Swapping side chains on a helical minibinder against ARL11

The target is ADP-ribosylation factor-like protein 11 from Ostreidae.

Target sequence: MGGTCSGASVKGLPKKILIVGNSGAGKTHLLYSWLLGRGDLDPVPTDSFNVERVTSDGGVYMMWDLCGRMDFRLKRRQFFHGTDGVVYVIDPSSDADDAVKDLITVATDRDLSVVPFLILISQRQDVKTDWIVKVQTALKTHKSSTHIMDVDIINQKSIANALSQLDKMFTPANGLHS

Starting binder: DYGRELTLEEKAKYVQAFARSLKPAVEEGGMTPVMEQAVDIIYDSRTLAEVLAAKRRLYARNGLPFPEEIAQ

Folding the sequences together gives this model.
């Protein structure tokens, strides 16, 4: 059942990506925008998760959009096994202390502390500088790469740029093959 | 038409419907690999007939009861 499927060996396994973040930050909209090129699919209301397979120029991703509600955060760890990267989505209008505390929890988890983290601040031109500093501080002990960027969740070019950045985080700087 | 080629949007809707049926088991733990296999099956299928055939194999392989009483 594991990774011995013939399709996986030929084309490689999809990279497992968790999409997490505070409630209402736009995670589900991002997922379906990445999948369909537009965000107008009406997803089922999220009590726990959505999962989809997303193909980008940089690879194939198995993306898990996990509910950000406080009462479900204890259930998230069951999804962390085998994760290759994390997208953490922040709604800047949220309580900063809660979001930073949750980001620290997720970024220091034994399954996630060693994988790339892409931090998306879901606010257009009004991203406050103190959010960037708070995120940088929360991630200072993270053992793998991190990248922080804005995403305008109603702008499909902005959303596509975020996926391109995720692709880059899995593209080694190794020049063995040009 | 069970032989018609599925669009990407249709595949996403089938994934959502299938995920809904498995959500209670996934939330209790241990079923994330099965859910990922189901997603792969749907995206690798060309037609609804292929989805249904592969779904039956997935349920059987994992010891899950196929919802035959609901099948048309």
């Amino acid at each position: 059942m594991g990774g011995t499927c013939s399709g996986a060996s030929v084309k490689g396994l999809p990279k497992k990506i968790l999409i997490v973040g505070n409630s209402g930050a736009g995670k589900t909209h991002l997922l379906y925008s990445w999948l369909l090129g537009r965000g107008d699919l009406d997803p089922v209301p999220t009590d726990s998760f959505n999962v989809e397979r997303v193909t980008s120029d940089g690879g194939v991703y198995m993306m898990w959009d996990l509910c950000g509600r406080m009462d479900f955060r204890l259930k998230r760890r069951q999804f962390f096994h085998g994760t290759d990267g994390v997208v953490y989505v922040i709604d800047p209008s949220s309580d900063a202390d809660d979001a930073v505390k949750d980001l620290i929890t997720v970024a220091t988890d034994r399954d996630l502390s060693v994988v790339p983290f892409l931090i998306l601040i879901s606010q257009r031109q009004d991203v406050k500088t103190d959010w960037i500093v708070k995120v940088q501080t929360a991630l200072k002990t993270h053992k793998s790469s991190t990248h922080i960027m804005d995403v305008d969740i109603i702008n499909q070019k902005s959303i596509a740029n975020a996926l391109s950045q995720l692709d880059k985080m899995f593209t080694p700087a190794n020049g063995l093959h040009s | 038409d069970y032989g018609r080629e599925l669009t990407l949007e249709e595949k996403a809707k089938y994934v959502q419907a299938f995920a809904r049926s498995l959500k209670p088991a996934v939330e209790e733990g241990g079923m994330t690999p099965v859910m990922e296999q189901a997603v792969d099956i749907i995206y690798d299928s060309r037609t609804l007939a292929e989805v249904l055939a592969a779904k039956r194999r997935l349920y059987a392989r994992n010891g899950l009861p196929f919802p035959e009483e609901i099948a048309q």

Nothing here was measured at the bench; the structures and the effects on binding are all computed predictions.

1. The reference is the starting binder, and the first variant carries two swaps, Gln16Phe on helix 1 and Glu36Phe on helix 2. Once Gln16Phe and Glu36Phe are introduced, the binder becomes, by prediction, a much weaker binder. In the reference, Gln16 hydrogen-bonds to the target's Tyr32 and packs against it; Phe16 leaves Tyr32 and rests on Val44. Glu36 packs on Met62 and Trp64 and hydrogen-bonds to Trp64. Phe36 keeps both packing contacts and adds Pro14, but the hydrogen bond goes. A likely reason is polarity: a phenylalanine side chain can't replace either hydrogen bond. The two swaps share the blame, and the reference stays.

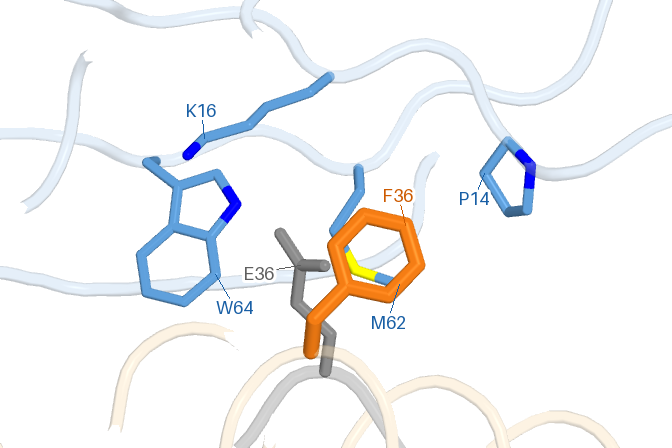
Close-up of Glu36Phe, with the old side chain gray, the new one orange, and target residues including Pro14, Met62 and Trp64 in blue. Only one of the repeated predictions is pictured each time, with dashes for its possible hydrogen bonds; the discussion ignores those that don't recur across predictions.

2. Next, two swaps on helix 1: Ala12Tyr and Val15Arg. According to the prediction, the Ala12Tyr and Val15Arg variant binds the target much worse than the running best. On contacts alone, you might not expect that. Ala12 hardly meets the target, while Tyr12 packs on Tyr32. Val15 only packs on Glu52, while Arg15 adds a salt bridge to Glu52 and hydrogen bonds to Tyr32 and the backbone of Val51. Elsewhere, though, Leu8 loses Leu35, Gln16 loses its packing on Tyr32, and Glu27 loses its packing on Ser48. Perhaps two much larger side chains disturb their neighbors, but the contacts don't settle it. The reference stays.

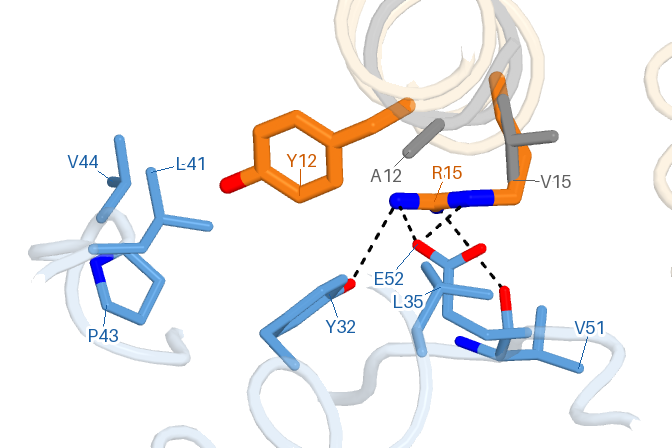
Close-up of Val15Arg and Ala12Tyr, with target residues including Tyr32, Val51 and Glu52.

3. Now helix 2, with Glu36Val and Tyr43Glu. Together, Glu36Val and Tyr43Glu likely make the binder, relative to the running best, a much looser binder. In the reference, Glu36 works on Met62 and Trp64, and Tyr43 packs on Leu35 and Arg53 while hydrogen-bonding to Glu52. For the variant, the modelled complex isn't reliable enough to read any new contacts. One plausible problem is charge: Glu43 would put a negative side chain where the reference meets the target's negative Glu52. We can't separate the two swaps, and the reference stays.

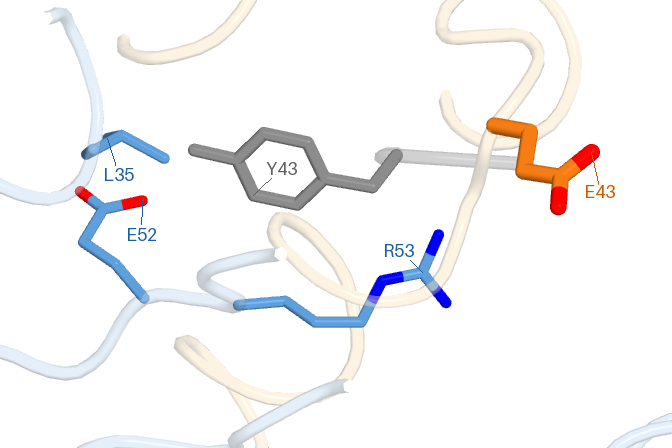
Close-up of Tyr43Glu, the variant laid onto the earlier design's pose, with the target's Leu35, Glu52 and Arg53.

4. Here we pair Glu27Asn, near the end of helix 1, with Glu36Arg on helix 2. The predicted outcome of Glu27Asn and Glu36Arg is a large loss of binding to the target. Glu27 hydrogen-bonds to Ser48 and packs on it, and its backbone hydrogen-bonds to Gln78. Asn27 holds no lasting contact at all, possibly because its side chain is shorter. Arg36 only grazes Pro14 and Met62, so both the packing and the hydrogen bond on Trp64 disappear. Gln16 also loses its packing on Tyr32. Again the loss belongs to the pair, and the reference stays.

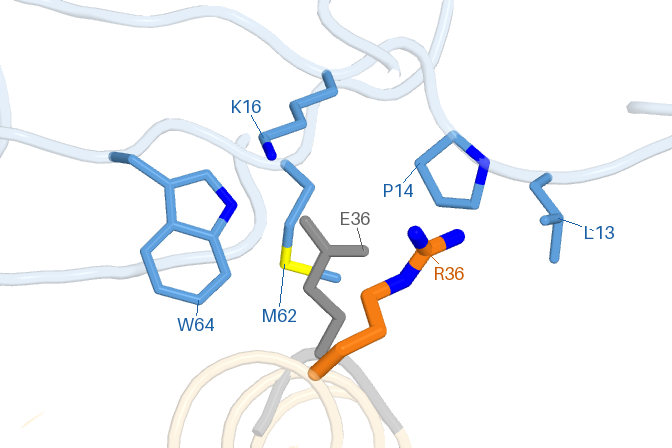
Close-up of Glu36Arg, with target residues including Pro14, Met62 and Trp64.

5. Position 27 returns, this time as Glu27Leu, alongside Ala19Arg, also on helix 1. Predicted effect: Ala19Arg with Glu27Leu in the binder — strengthens binding to the target. Ala19 has no steady contact; Arg19 packs on Phe49 and hydrogen-bonds to its backbone and to Asn50. Leu27 gives up the side-chain hydrogen bond to Ser48 but packs on Ser48, Phe49 and Phe72, and its backbone still hydrogen-bonds to Gln78. The costs are Gln16's packing on Tyr32 and Lys23's hydrogen bond to the Phe49 backbone. An oily leucine plausibly suits the two phenylalanines, though Arg19 may matter as much. Both swaps are carried forward in the new reference.

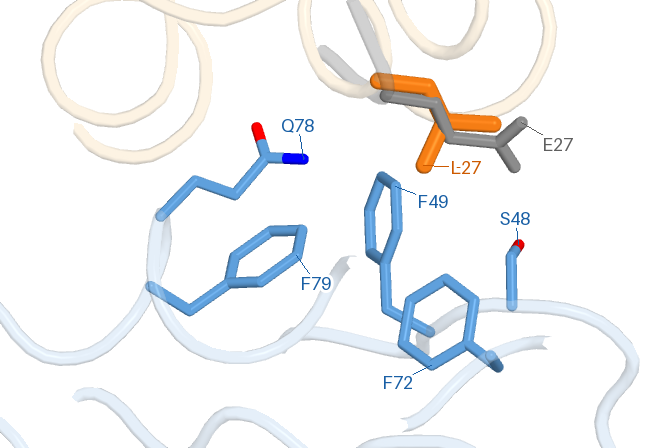
Close-up of Glu27Leu, with target residues including Ser48, Phe49, Phe72 and Gln78.

6. Back on helix 2, we take Asp40Tyr and Tyr43Leu. It would seem that Asp40Tyr and Tyr43Leu leave the predicted affinity for the target much lower. Asp40 forms a salt bridge with the target's Arg53. Tyr40 turns instead to Met62 and Trp64, packing on both and hydrogen-bonding to Trp64. Leu43 packs on Glu52, Arg53 and Met62, but loses Leu35 and the hydrogen bond to Glu52. The whole pose shifts: Met31 gains contacts with Gln78 and Phe79, while Val15 loses Glu52 and Leu27 loses Ser48 and Phe49. Losing the polar link from position 40 to Arg53 may be part of it. The reference keeps Asp40 and Tyr43.

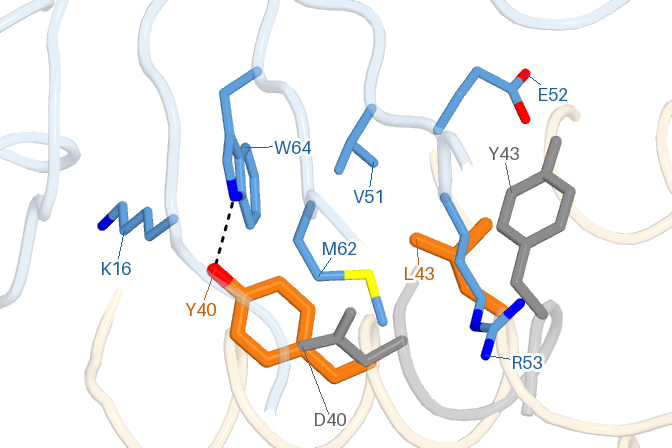
Close-up of Tyr43Leu and Asp40Tyr, the old binder laid onto the new pose, with target residues including Glu52, Arg53, Met62 and Trp64.

7. This variant makes Thr32Gly at helix 2 and Lys55Met on helix 3. Once Thr32Gly and Lys55Met are introduced, the binder becomes, by prediction, a tighter binder. Yet Thr32 packs on Trp64 and Phe79, and Gly32 has only a faint touch on Trp64. Position 55 has no steady target contact before or after. Val26 does gain packing on Trp64, while Leu27 loses Ser48. That exchange is too small to explain the gain, and we can't say which swap brings it. Both go forward into the new reference.

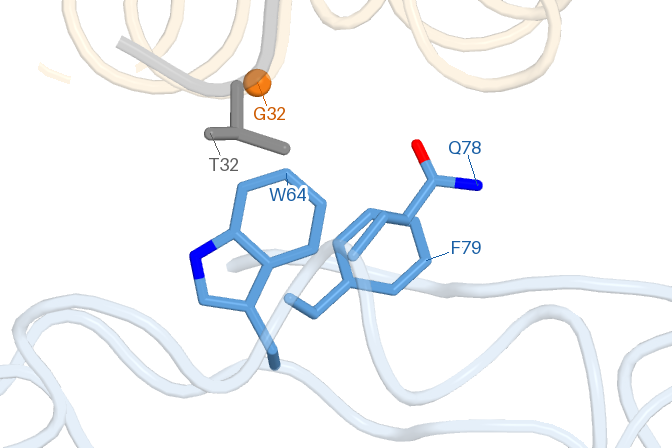
Close-up of Thr32Gly, with the target's Trp64, Gln78 and Phe79.

8. Two oily positions change next: Val15Leu on helix 1 and Met35Pro on helix 2. According to the prediction, the Val15Leu and Met35Pro variant binds the target worse than the running best. Val15 packs on Glu52; Leu15 only brushes Val51 and Glu52. Met35 packs on Phe49, Val51 and Trp64, and Pro35 keeps just Trp64, perhaps because it is smaller. Arg19 gains a salt bridge to Glu52 and Leu27 regains Ser48, but Gln16 loses its hydrogen bond to Asn50 and Val26 loses Trp64. The reference stays.

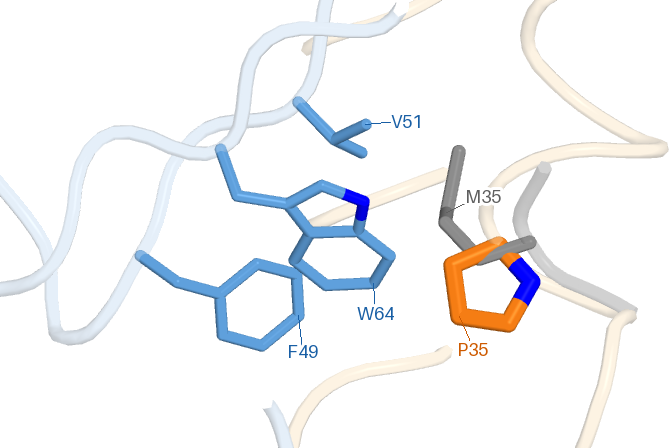
Close-up of Met35Pro, with the target's Phe49, Val51 and Trp64.

9. Helix 1 again, with Leu8Phe and Arg19Met. Together, Leu8Phe and Arg19Met likely make the binder, relative to the running best, neither tighter nor looser. Phe8 packs on Leu35 and Leu36, just as Leu8 does. Met19 gives up Arg19's hydrogen bonds to Asn50 and the Phe49 backbone, but packs on Phe49, Asn50 and Val51. Lys23 picks up a hydrogen bond to the Phe49 backbone, and Leu27 regains Ser48; Val15 loses Glu52, and Gln16 loses its hydrogen bonds to Tyr32 and Asn50. Oily packing may stand in for the lost polar contacts. The reference stays.

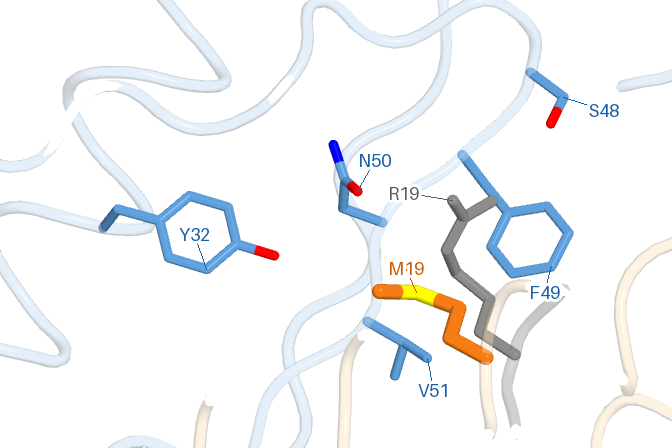
Close-up of Arg19Met, with target residues including Phe49, Asn50 and Val51.

10. On helix 2, we try Gly32Gln and Asp40Glu. The predicted outcome of Gly32Gln and Asp40Glu is no real change in binding to the target. Gln32 packs on Trp64 and Phe79 and hydrogen-bonds to Gln78, far more than Gly32 manages. Glu40 keeps the salt bridge to Arg53 and packs on Pro14, Arg53 and Met62. Leu27 gains Ser48, while Val26 loses Trp64. Keeping the negative charge opposite Arg53 plausibly makes the swap at 40 easy to accept. Extra contacts don't buy a predicted gain here, and the reference stays.

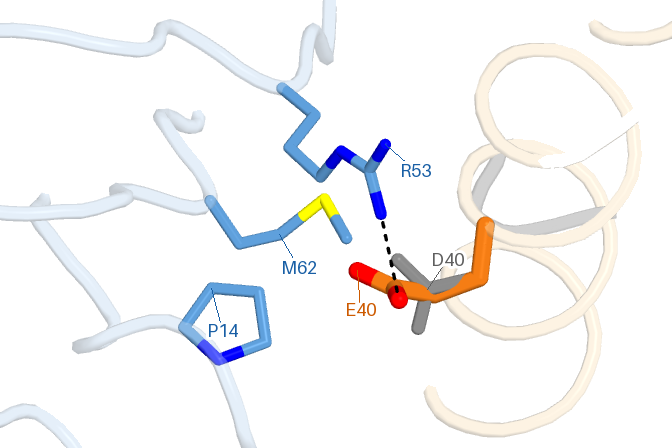
Close-up of Asp40Glu, with the target's Pro14, Arg53 and Met62.

11. This one flips a charge on helix 1, Glu9Lys, and adds Ala12Val. Predicted effect: Glu9Lys with Ala12Val in the binder — leaves binding to the target as is. Glu9 has a salt bridge with Arg38. Lys9, positive like Arg38, loses it and merely skims Leu36. Val12 packs on Tyr32 and Leu35, where Ala12 has only light contacts. Gln16 loses its hydrogen bonds to Tyr32 and Asn50. The new packing may offset the lost polar contacts, or those may count for little; the pair can't tell us. The reference stays.

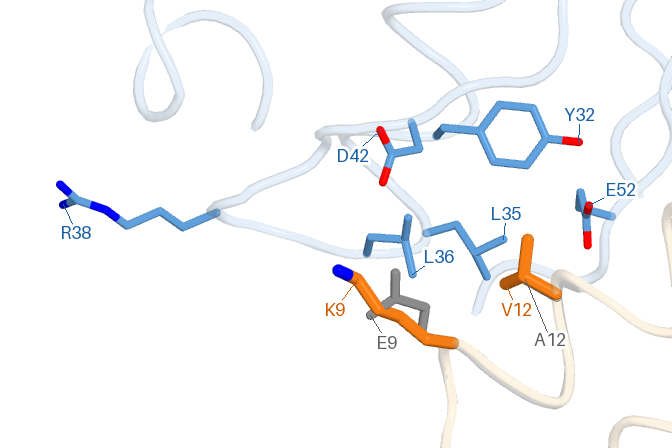
Close-up of Ala12Val and Glu9Lys, with target residues including Tyr32, Leu35, Leu36 and Arg38.

12. We revisit two helix 2 positions with Asp40Asn and Tyr43Gln. It would seem that Asp40Asn and Tyr43Gln leave the predicted affinity for the target where it was. Asn40 trades the salt bridge with Arg53 for a hydrogen bond. Gln43 loses Leu35 and Glu52, but packs on Arg53 and hydrogen-bonds to both its side chain and its backbone. Polar contact with Arg53 survives without the charge, which may be why the change is tolerated. The reference stays.

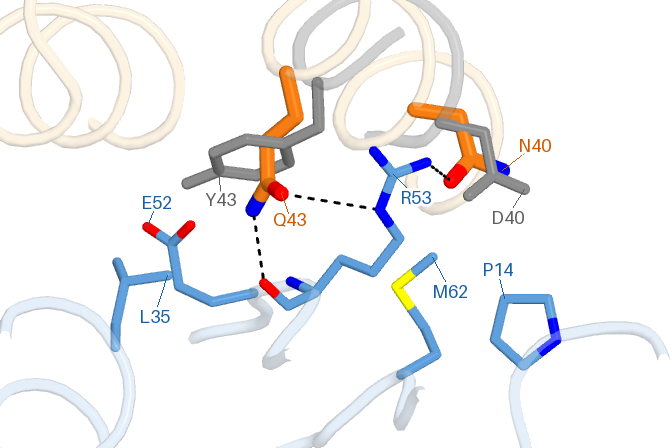
Close-up of Tyr43Gln and Asp40Asn, with target residues including Leu35, Glu52 and Arg53.

13. Now two positions away from the action: Tyr2Leu in the leading loop and Gly29Asp at the end of helix 1. Once Tyr2Leu and Gly29Asp are introduced, the binder becomes, by prediction, neither a tighter nor a weaker binder. Neither position holds a steady target contact in the reference, and neither new side chain finds one. Leu27 gains Ser48 and Gln16 loses its hydrogen bond to Asn50. With so little touching the target, little change is unsurprising. The reference stays.

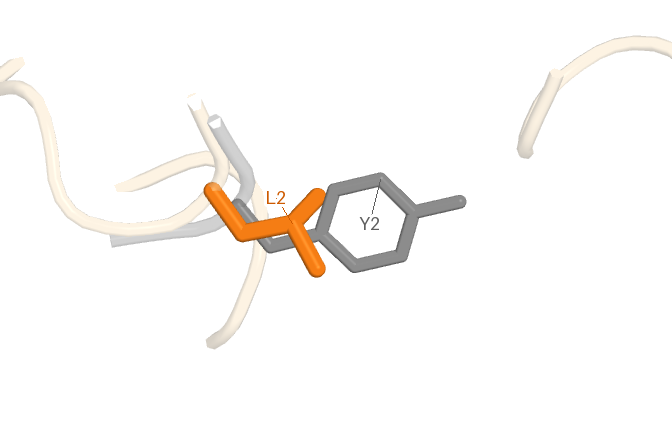
Close-up of Tyr2Leu, with no target residue close enough to be drawn.

14. Val26Pro on helix 1 comes with Gly32Arg on helix 2. According to the prediction, the Val26Pro and Gly32Arg variant binds the target worse than the running best. Val26 packs on Phe49, Trp64 and Phe79; Pro26 has no steady contact with any of them. Arg32 packs on Leu13. Glu9 gains Leu41, but Gln16 and Arg19 lose their hydrogen bonds to Asn50, and Leu27 loses Phe72. Giving up oily packing on three aromatic residues plausibly hurts, though Arg32 may contribute. The reference stays.

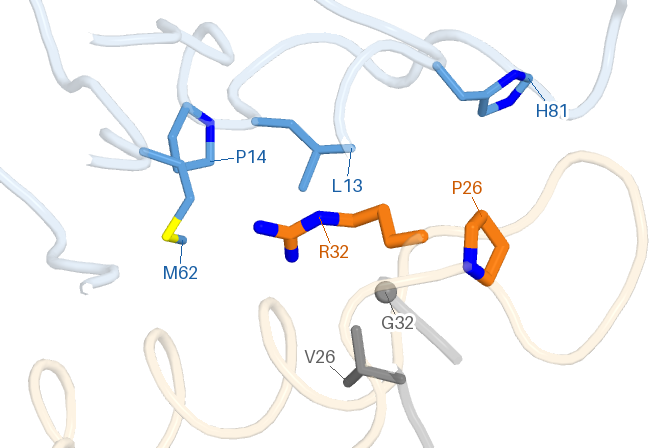
Close-up of Val26Pro and Gly32Arg, the old binder laid onto the new pose, with target residues including Leu13, Pro14 and Met62.

15. Helix 2 once more, with Gly32Asp and Tyr43His. Together, Gly32Asp and Tyr43His likely make the binder, relative to the running best, neither tighter nor looser. Asp32 packs on Trp64 and Phe79. His43 keeps its packing on Arg53 but loses Leu35 and the hydrogen bond to Glu52. Val26 gains a backbone hydrogen bond to Gln78, and Leu27 gains Ser48. Those gains may balance the losses at 43. The reference stays.

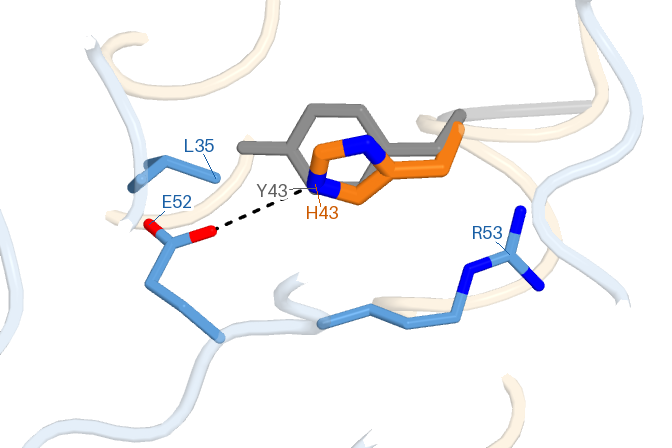
Close-up of Tyr43His, with the target's Leu35, Glu52 and Arg53.

So the best design is the reference set by Thr32Gly and Lys55Met, which also carries Ala19Arg and Glu27Leu. It is predicted to bind far better than the starting binder, though whether it really binds is unknown.

Best design: DYGRELTLEEKAKYVQAFRRSLKPAVLEGGMGPVMEQAVDIIYDSRTLAEVLAAMRRLYARNGLPFPEEIAQ

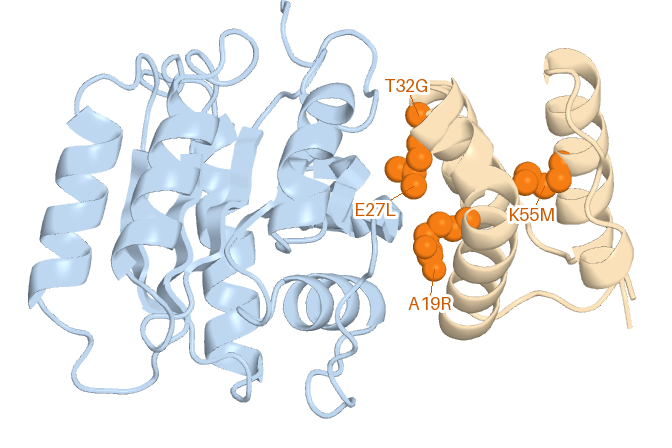
The whole final complex, target pale blue and binder pale orange, with the side chains that differ from the start as orange spheres.

What does this target want from a binder? The predictions favor oily side chains at 26, 27 and 35, facing Phe49, Trp64, Phe72 and Phe79; proline at 26 or 35 appears only in weaker variants. They favor glutamate at 36, by Met62 and Trp64: phenylalanine, valine and arginine there all come with large losses, though always beside a second swap. Position 40 wants a polar partner for Arg53, and aspartate, glutamate and asparagine all serve. Position 43 seems to accept glutamine or histidine for tyrosine, while glutamate and leucine sit in much weaker variants. At 19, arginine or methionine can cover Phe49. Be wary of bulk at 12 and 15 together, and of losing Gln16, though none of these is tested alone. And don't just count contacts: filling position 32 adds some, without any predicted gain.